A tyrosine on one of the target's helices sits at the heart of this site, ringed by the heavy-chain loops of an antibody Fv. The target is a 14-3-3 domain-containing protein from Lithocarpus litseifolius, possibly just one domain of it.

Target: MAVAASAREENVYMGKLAEQAQRYEEMVEFMEKVSAAVKSKELTIEERNLLSVAYKNVIGARRALWRIISSIE

Starting antibody: VH: EVKLVESGGGLVQPGGSLRLSCATSGFTFSSYFMAWVRQPPGKALEWLAFILNFILDDTTDYSASVKGRFTISRDNSQSILYLQMNTLRAEDSATYYCARMRVVTYPLDYWGQGTLVTVSA VL: QVLMTQTPLSLPVSLGDQASISCRSSQSVLSSIASFDPEWYLQKPGQSPKLLIYKVSNRFSGVPDRFSGSGSGTDFTLKISRVEAEDLGVYYCFQSFPNPFTFGGGTKLEIK

Computed backbone of the complex, before any changes:
Amino acid sequence: MAVAASAREENVYMGKLAEQAQRYEEMVEFMEKVSAAVKSKELTIEERNLLSVAYKNVIGARRALWRIISSIE
Amino acid sequence: EVKLVESGGGLVQPGGSLRLSCATSGFTFSSYFMAWVRQPPGKALEWLAFILNFILDDTTDYSASVKGRFTISRDNSQSILYLQMNTLRAEDSATYYCARMRVVTYPLDYWGQGTLVTVSA
Amino acid sequence: QVLMTQTPLSLPVSLGDQASISCRSSQSVLSSIASFDPEWYLQKPGQSPKLLIYKVSNRFSGVPDRFSGSGSGTDFTLKISRVEAEDLGVYYCFQSFPNPFTFGGGTKLEIK
């Protein structure tokens, strides 16, 4: 049997596709499945960067939380 | 199974302080946003504070009613959420709930059972 | 600040009736910028609140299909097609954008 991509790998792939399509709410949904499945210490640098991009784009249209995020950059 | 359990409520005098805890299990705590919500007896729910996840540096925000008096914090290593309540007033008497926040629409998908705080002389 | 006004405050029903609960936001201009449509919660007697509906119309896991949400702009509605005893309690709408996050005042669904 061929080794199928893990759910984690599939969610990372779909997160990247969603980013390319500028579908940031979908991107958050895929990347949250990644972060929910593992401890925070186990996220790769790539996964953390994808989560950060997804959050910033979704939250950037939400004024109150965007100000909070901008203050920590 | 996602579980949230509040503790630390009780009777306190006006001007006093109290620290609430919310012990969590069944999910990767540091990856979720968290919130405190209160409900005075017989009254509506009131959002108090949120704290973001570690990707967003555990950034916090507060409702105007508690800003400057209450502090939300988290211990990601122990999976515990806290609410430090200072300068308590009678109008702070309520059941206090912790809740987990989902990111996309910020729905509060799982709630604890609540802990009662009574502020009276 | 955004206010969420719920009507009615109390909704007496008979079991099997259709129920309709309204939630109105005081501020609509920001809703055209981002998706921050309200959620609906049910607090049964003696229990903590539970999520029913998110993003106006999406049922949370385990929520029966007799619950439906609709609306846009400033006016949102929760409908229950056939009220059952387990549906009794207080319903809250909630808006998480703009800050501060705001609950409606609640609607008590109770038996006539």
């Amino acid at each position: 049997m061929a080794v199928a991509a893990s759910a984690r790998e599939e969610n990372v792939y779909m997160g990247k596709l969603a980013e390319q399509a500028q579908r940031y709410e979908e991107m958050v949904e895929f990347m949250e499945k990644v972060s929910a499945a593992v401890k925070s210490k186990e996220l790769t640098i790539e996964e953390r960067n994808l989560l950060s991009v997804a959050y910033k784009n979704v939250i950037g249209a939400r004024r109150a939380l965007w100000r909070i995020i901008s203050s920590i950059e | 199974e996602v579980k949230l359990v509040e503790s630390g409520g009780g009777l306190v005098q006006p001007g006093g302080s109290l620290r609430l805890s919310c012990a969590t299990s069944g999910f990767t705590f540091s990856s979720y946003f968290m919130a405190w919500v209160r409900q005075p007896p017989g009254k509506a729910l009131e959002w108090l504070a949120f704290i973001l996840n570690f990707i967003l540096d555990d950034t916090t925000d507060y409702s105007a009613s508690v800003k400057g008096r209450f502090t939300i914090s988290r211990d990601n290593s122990q999976s515990i959420l806290y609410l430090q309540m200072n300068t308590l007033r009678a109008e702070d008497s309520a059941t206090y709930y912790c809740a987990r926040m989902r990111v996309v629409t910020y729905p509060l998908d799982y709630w604890g059972q609540g802990t009662l705080v009574t502020v009276s002389a | 600040q955004v206010l969420m006004t719920q009507t009615p405050l109390s909704l007496p029903v008979s079991l099997g009736d259709q129920a309709s609960i309204s939630c109105r936001s005081s501020q609509s201009v920001l809703s055209s910028i981002a998706s921050f449509d309200p959620e609906w919660y049910l607090q049964k007697p003696g229990q903590s609140p539970k999520l029913l509906i998110y993003k106006v119309s999406n049922r949370f896991s385990g929520v029966p299909d007799r619950f439906s949400g609709s609306g846009s702009g400033t006016d949102f509605t929760l409908k229950i097609s056939r009220v059952e005893a387990e549906d009794l309690g207080v319903y809250y709408c909630f808006q998480s954008f703009p800050n501060p996050f705001t609950f409606g005042g609640g609607t008590k669904l109770e038996i006539k």

Every structure and every verdict on binding here comes from prediction, not measurement. H: and L: mark the antibody's heavy and light chains, and unprefixed residues are the target's. Numbering runs sequentially along each chain. Each mutant is compared with its parent sequence, the best design so far.

## Mutant 1

Does H:Phe50→Leu + H:Val103→Thr strengthen predicted binding? No, it roughly matches the parent sequence. In CDR-H2, leucine gives up phenylalanine's contacts with Leu65 and Ile68. In CDR-H3, threonine keeps Tyr55 and adds Val28 and Glu32, so losses and gains may cancel.

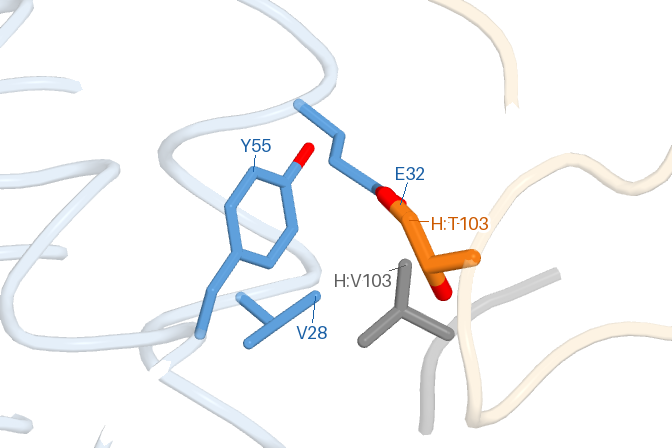
H:Val103→Thr, old side chain gray and new orange, with the target's Val28, Glu32 and Tyr55 in blue. Each close-up shows one of several predicted models, with close polar atoms joined by dashes; some don't hold up in repeat predictions, and the text doesn't count them.

## Mutant 2

Does H:Tyr32→Leu + H:Thr59→Trp leave affinity intact? No, predicted affinity drops. H:Tyr32 only grazes Ala36, while H:Thr59 rests against Ile68 and Ile72. Tryptophan may be too bulky there, but the mutant has no reliable model.

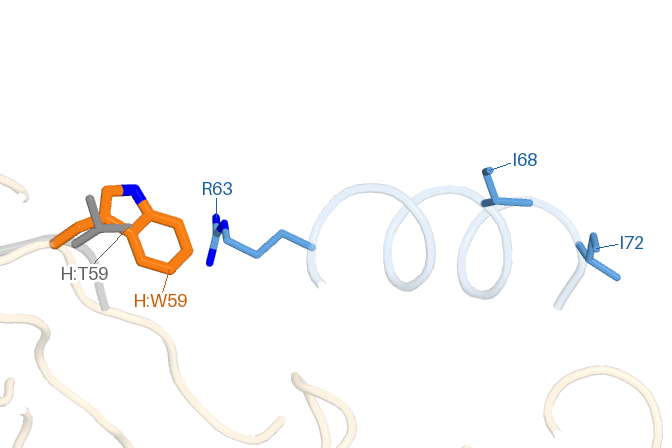
H:Thr59→Trp with Arg63, Ile68 and Ile72.

## Mutant 3

Is H:Tyr32→Val + H:Val103→Pro an upgrade for binding? No, it is predicted to be a sideways move. Valine finds no lasting contact, while proline keeps Tyr55 and adds Glu32. The CDR-H1 tyrosine seems dispensable here.

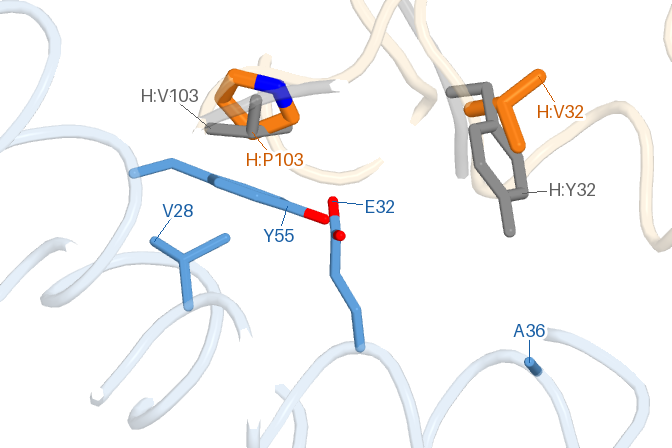
H:Tyr32→Val + H:Val103→Pro with Val28, Glu32, Ala36 and Tyr55.

## Mutant 4

Does H:Leu56→Met + L:Phe97→Ile bring stronger binding? Yes, predicted binding is far stronger, and this becomes the parent sequence. In CDR-H2, methionine keeps Tyr55 and trades Ile69 for Lys56. In CDR-L3, isoleucine lies against Leu65 and Trp66, whereas phenylalanine meets Ala61, Arg62 and Arg63. That greasier patch plausibly suits a nonpolar side chain, though either mutation could drive the gain.

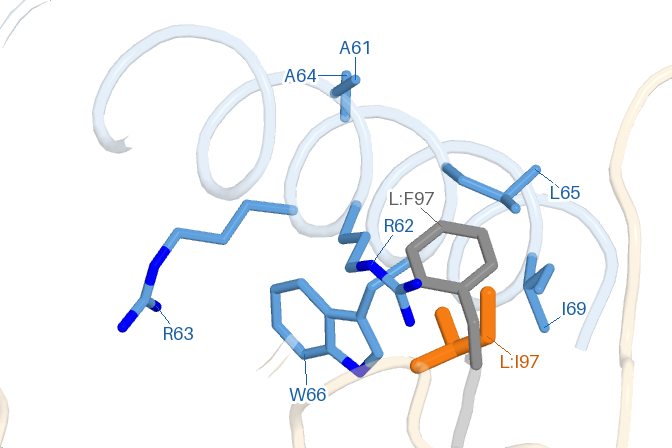
L:Phe97→Ile with Ala61 through Trp66, and Ile69.

## Mutant 5

Does affinity survive H:Thr28→Ser + H:Met56→Arg? No, computed affinity falls steeply. H:Thr28 merely brushes Ser40, but H:Met56 leans on Tyr55 and Lys56. Arginine might be repelled by that lysine, although the modelled complex is too uncertain to tell.

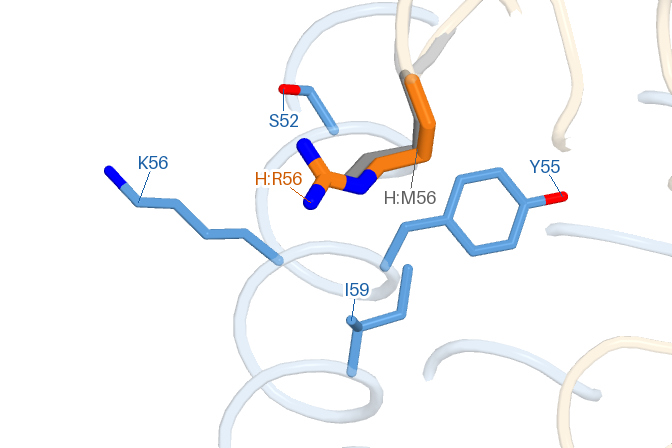
H:Met56→Arg with Ser52, Tyr55, Lys56 and Ile59.

## Mutant 6

Is L:Ile97→Thr + L:Pro98→Ala an improvement? No, it is a large predicted downgrade. Threonine keeps Leu65 but loses Trp66, and alanine exchanges proline's contact with Arg62 for a faint one with Trp66. A smaller, polar residue at L:97 probably covers this hydrophobic patch poorly.

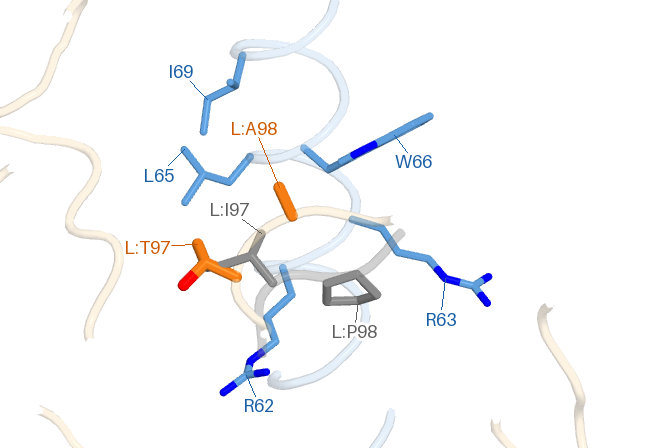
L:Ile97→Thr + L:Pro98→Ala with Arg62, Leu65 and Trp66.

## Mutant 7

Does H:Phe33→His + L:Pro98→Gln tighten binding? Yes, tighter binding is predicted, and both mutations are carried forward. In CDR-H1, histidine retains Tyr55 but releases Ile59. Where proline touches Arg62, glutamine lies along Trp66 and Ile69 and hydrogen-bonds to Ser70 and Glu73. Its amide, both donor and acceptor, is a plausible source of the gain, though it is not tested alone.

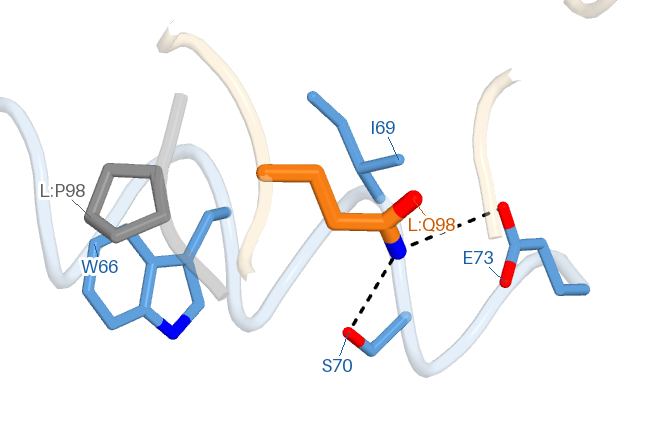
L:Pro98→Gln with Trp66, Ile69, Ser70 and Glu73, the old binder laid onto the new pose.

## Mutant 8

Does H:Ile55→Val + L:Ile97→Val preserve affinity? No, modelled affinity declines. H:Val55 holds Leu51, Ser52 and Tyr55 but misses Arg48, while L:Val97 holds Leu65 but misses Ile69, which the parent sequence now reaches. Isoleucine's extra carbon appears to matter at one or both sites.

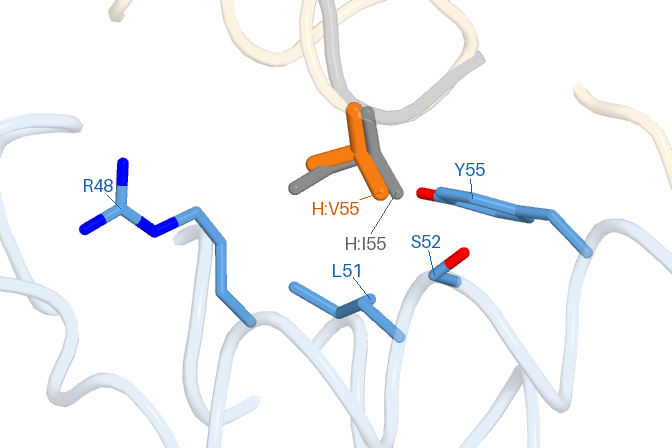
H:Ile55→Val with Arg48, Leu51, Ser52 and Tyr55.

## Mutant 9

Is H:Val103→Gly + L:Gln98→Arg a step up? No, predicted binding takes a long step down. Glycine's backbone hydrogen-bonds to Glu32, but valine's packing against Tyr55 and Ile59 disappears, as does the salt bridge from H:Arg102 to Glu32. L:Arg98 keeps Trp66 and Ser70 yet loses Ile69 and, despite their opposite charges, Glu73. Either loop could be responsible.

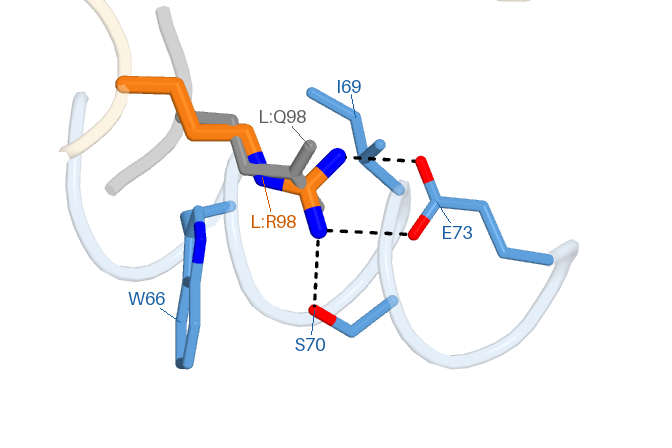
L:Gln98→Arg with Trp66, Ile69, Ser70 and Glu73.

## Mutant 10

Does H:Arg102→Tyr + H:Thr105→Val produce stronger binding? No, binding is expected to weaken greatly. Both sit in CDR-H3, where H:105 skims Arg62 before and after. Uncharged tyrosine hardly reaches Glu32, making arginine's lost salt bridge the likelier cause.

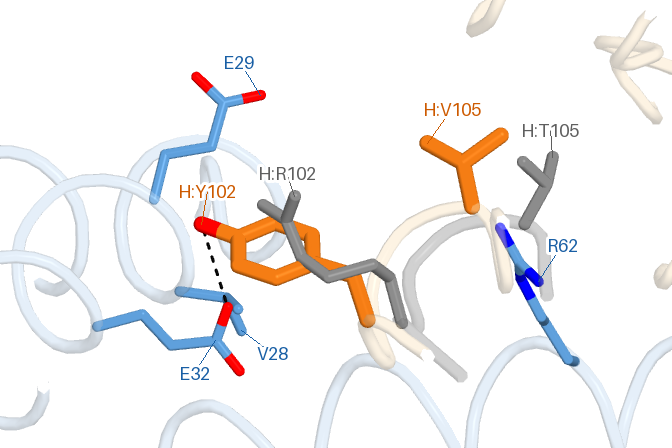
H:Arg102→Tyr + H:Thr105→Val with Val28, Glu29, Glu32 and Arg62.

## Mutant 11

Does affinity hold with H:Thr28→Gln + H:Arg102→Ile? No, predicted affinity drops sharply. Glutamine keeps Lys39 and the hydrogen bond to Val38's backbone, but loses Ser40. Isoleucine cannot form a salt bridge with Glu32, again suggesting that H:102 needs its charge.

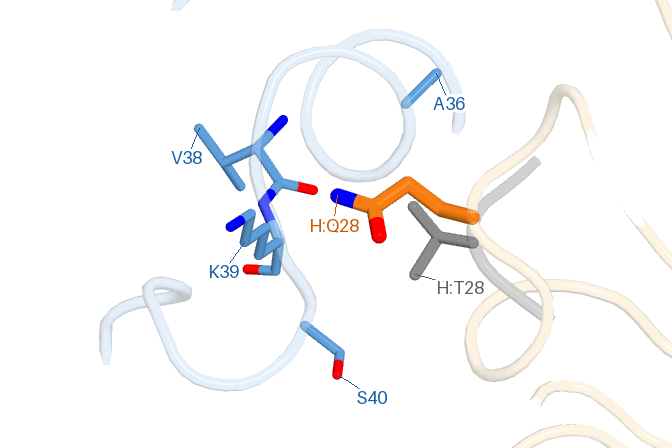
H:Thr28→Gln with Ala36, Val38, Lys39 and Ser40.

## Mutant 12

Is H:Ile55→Leu + L:Phe101→Tyr an upgrade? No, it is a severe computed downgrade. In the parent sequence, H:Ile55 nestles among Arg48, Leu51, Ser52 and Tyr55, and L:Phe101 in CDR-L3 meets Trp66. The mutant cannot be placed confidently, so contacts do not explain why such modest changes cost so much.

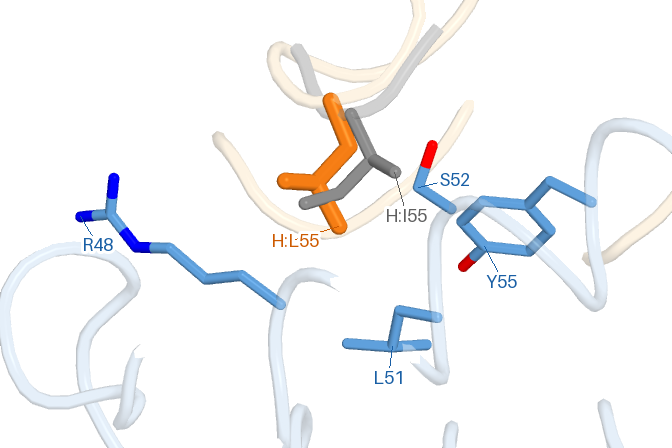
H:Ile55→Leu with Arg48, Leu51, Ser52 and Tyr55.

## Mutant 13

Does H:Val104→Trp + L:Gln98→His strengthen binding? No, modelled binding is much weaker. In CDR-H3, tryptophan keeps Val58 and packs against Ile59 and Arg62, but leaves Glu25. Histidine only grazes Trp66, forfeiting Ile69 and the hydrogen bonds to Ser70 and Glu73. Those losses, the added bulk or both may be to blame.

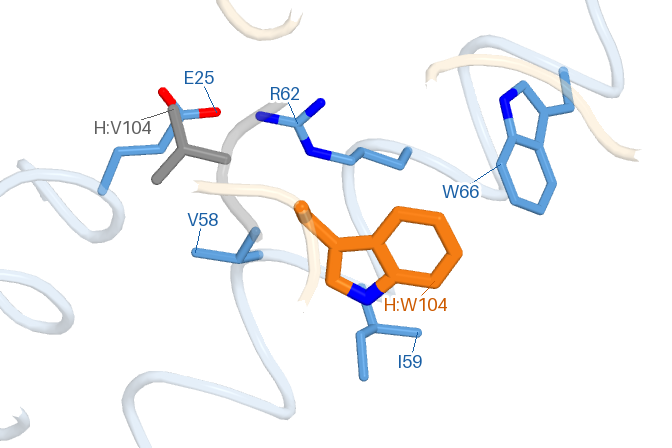
H:Val104→Trp with Glu25, Val58, Ile59, Arg62 and Trp66.

## Mutant 14

Does H:Thr28→Tyr + H:Ser30→Asp leave affinity unchanged? No, predicted affinity actually rises, and this CDR-H1 pair joins the parent sequence. Tyrosine gives up Ser40 and threonine's hydrogen bond to Val38's backbone, but spreads across Ala36, Ala37, Val38 and Lys39. Aspartate, like serine, hydrogen-bonds to Ser40. Broader packing or a charged acceptor could explain the gain.

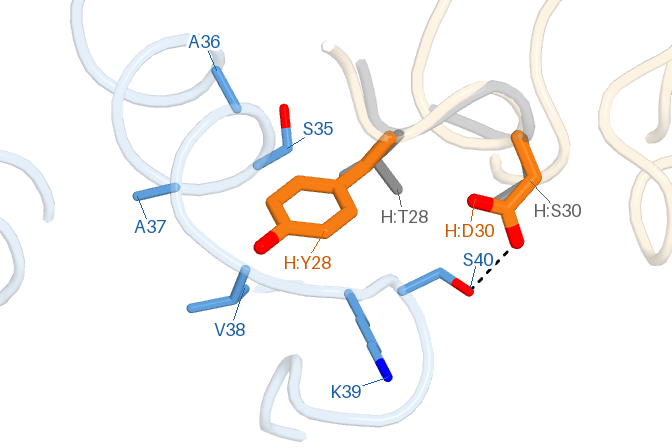
H:Thr28→Tyr + H:Ser30→Asp with Ser35 through Ser40.

## Mutant 15

Does H:Asn53→Leu + H:Thr105→Asp improve on the parent sequence? No, it is a major predicted downgrade. In CDR-H2, H:Asn53 touches and hydrogen-bonds to Tyr55, while H:Thr105 scarcely meets Arg62. Leucine's side chain cannot make that bond, but without a trustworthy model this explanation stays tentative.

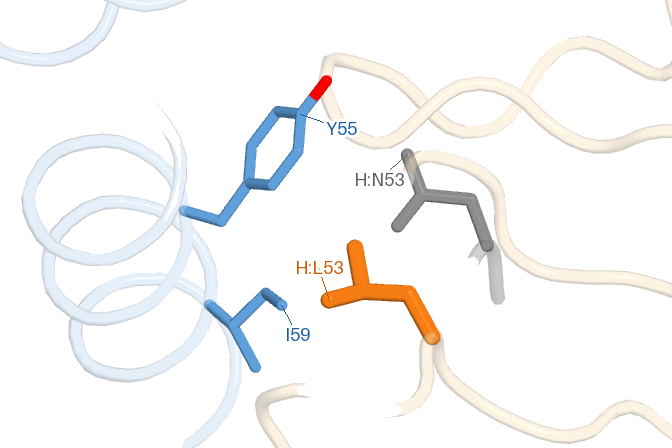
H:Asn53→Leu with Tyr55 and Ile59.

## Mutant 16

Does H:Asp30→Ser + H:Met56→Leu bring stronger binding? No, restoring these starting residues weakens predicted binding greatly. Serine still bonds to Ser40, while leucine keeps Tyr55 and Ile59 but loses Lys56. Nearby, H:Tyr28 slips off Ala36 and H:Leu52 off Ile59. Methionine's longer reach may matter, though aspartate's share cannot be separated.

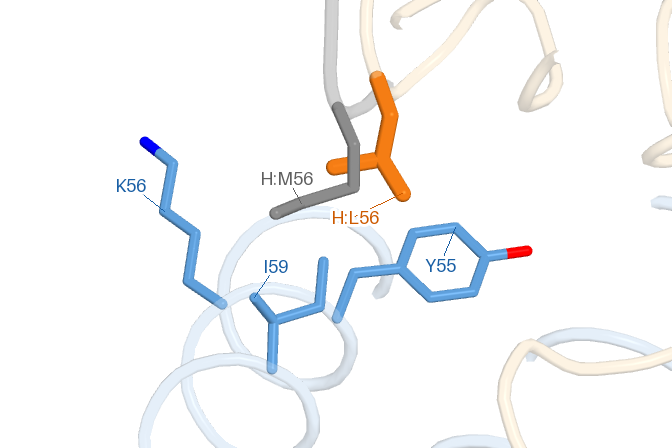
H:Met56→Leu with Tyr55, Lys56 and Ile59.

## The resulting antibody

Mutant 14 is the best overall and is predicted to bind far better than the starting antibody. It carries H:Thr28→Tyr + H:Ser30→Asp + H:Phe33→His + H:Leu56→Met + L:Phe97→Ile + L:Pro98→Gln.

Final sequence: VH: EVKLVESGGGLVQPGGSLRLSCATSGFYFDSYHMAWVRQPPGKALEWLAFILNFIMDDTTDYSASVKGRFTISRDNSQSILYLQMNTLRAEDSATYYCARMRVVTYPLDYWGQGTLVTVSA VL: QVLMTQTPLSLPVSLGDQASISCRSSQSVLSSIASFDPEWYLQKPGQSPKLLIYKVSNRFSGVPDRFSGSGSGTDFTLKISRVEAEDLGVYYCFQSIQNPFTFGGGTKLEIK

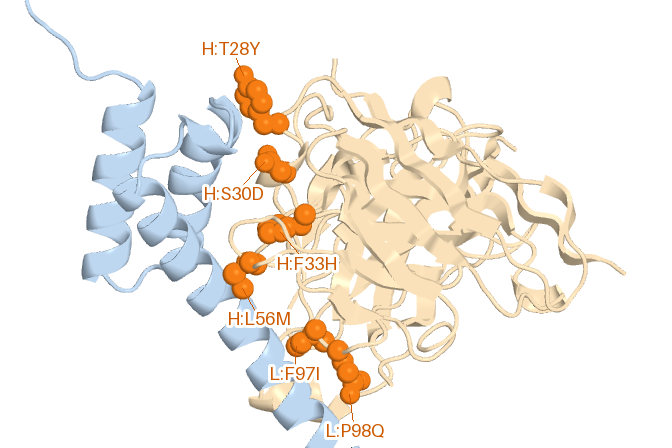
The final complex, target pale blue and antibody pale orange, with side chains that differ from the start as orange spheres.

## What does this target want?

The predictions favor surrounding Tyr55 with a hydrogen-bonding amide at H:Asn53, a ring at H:His33 and nonpolar side chains at H:Ile55, H:Met56 and H:Val103. They also favor a positive charge at H:102 facing Glu32, and an aromatic H:Tyr28 paired with H:Asp30 along Ala36 to Ser40. In the light chain, they prefer aliphatic L:Ile97 against Leu65 and Ile69, and the amide of L:Gln98 reaching Ser70 and Glu73.

They disfavor removing the charge at H:102, shortening either isoleucine, and replacing H:Asn53, H:Met56 or L:Gln98. Leucine at H:55, glycine at H:103 and tryptophan at H:104 also accompany large losses, although threonine and proline appear tolerated at H:103 in the starting antibody. Because every mutation is tested with a partner, each single-position preference remains an inference.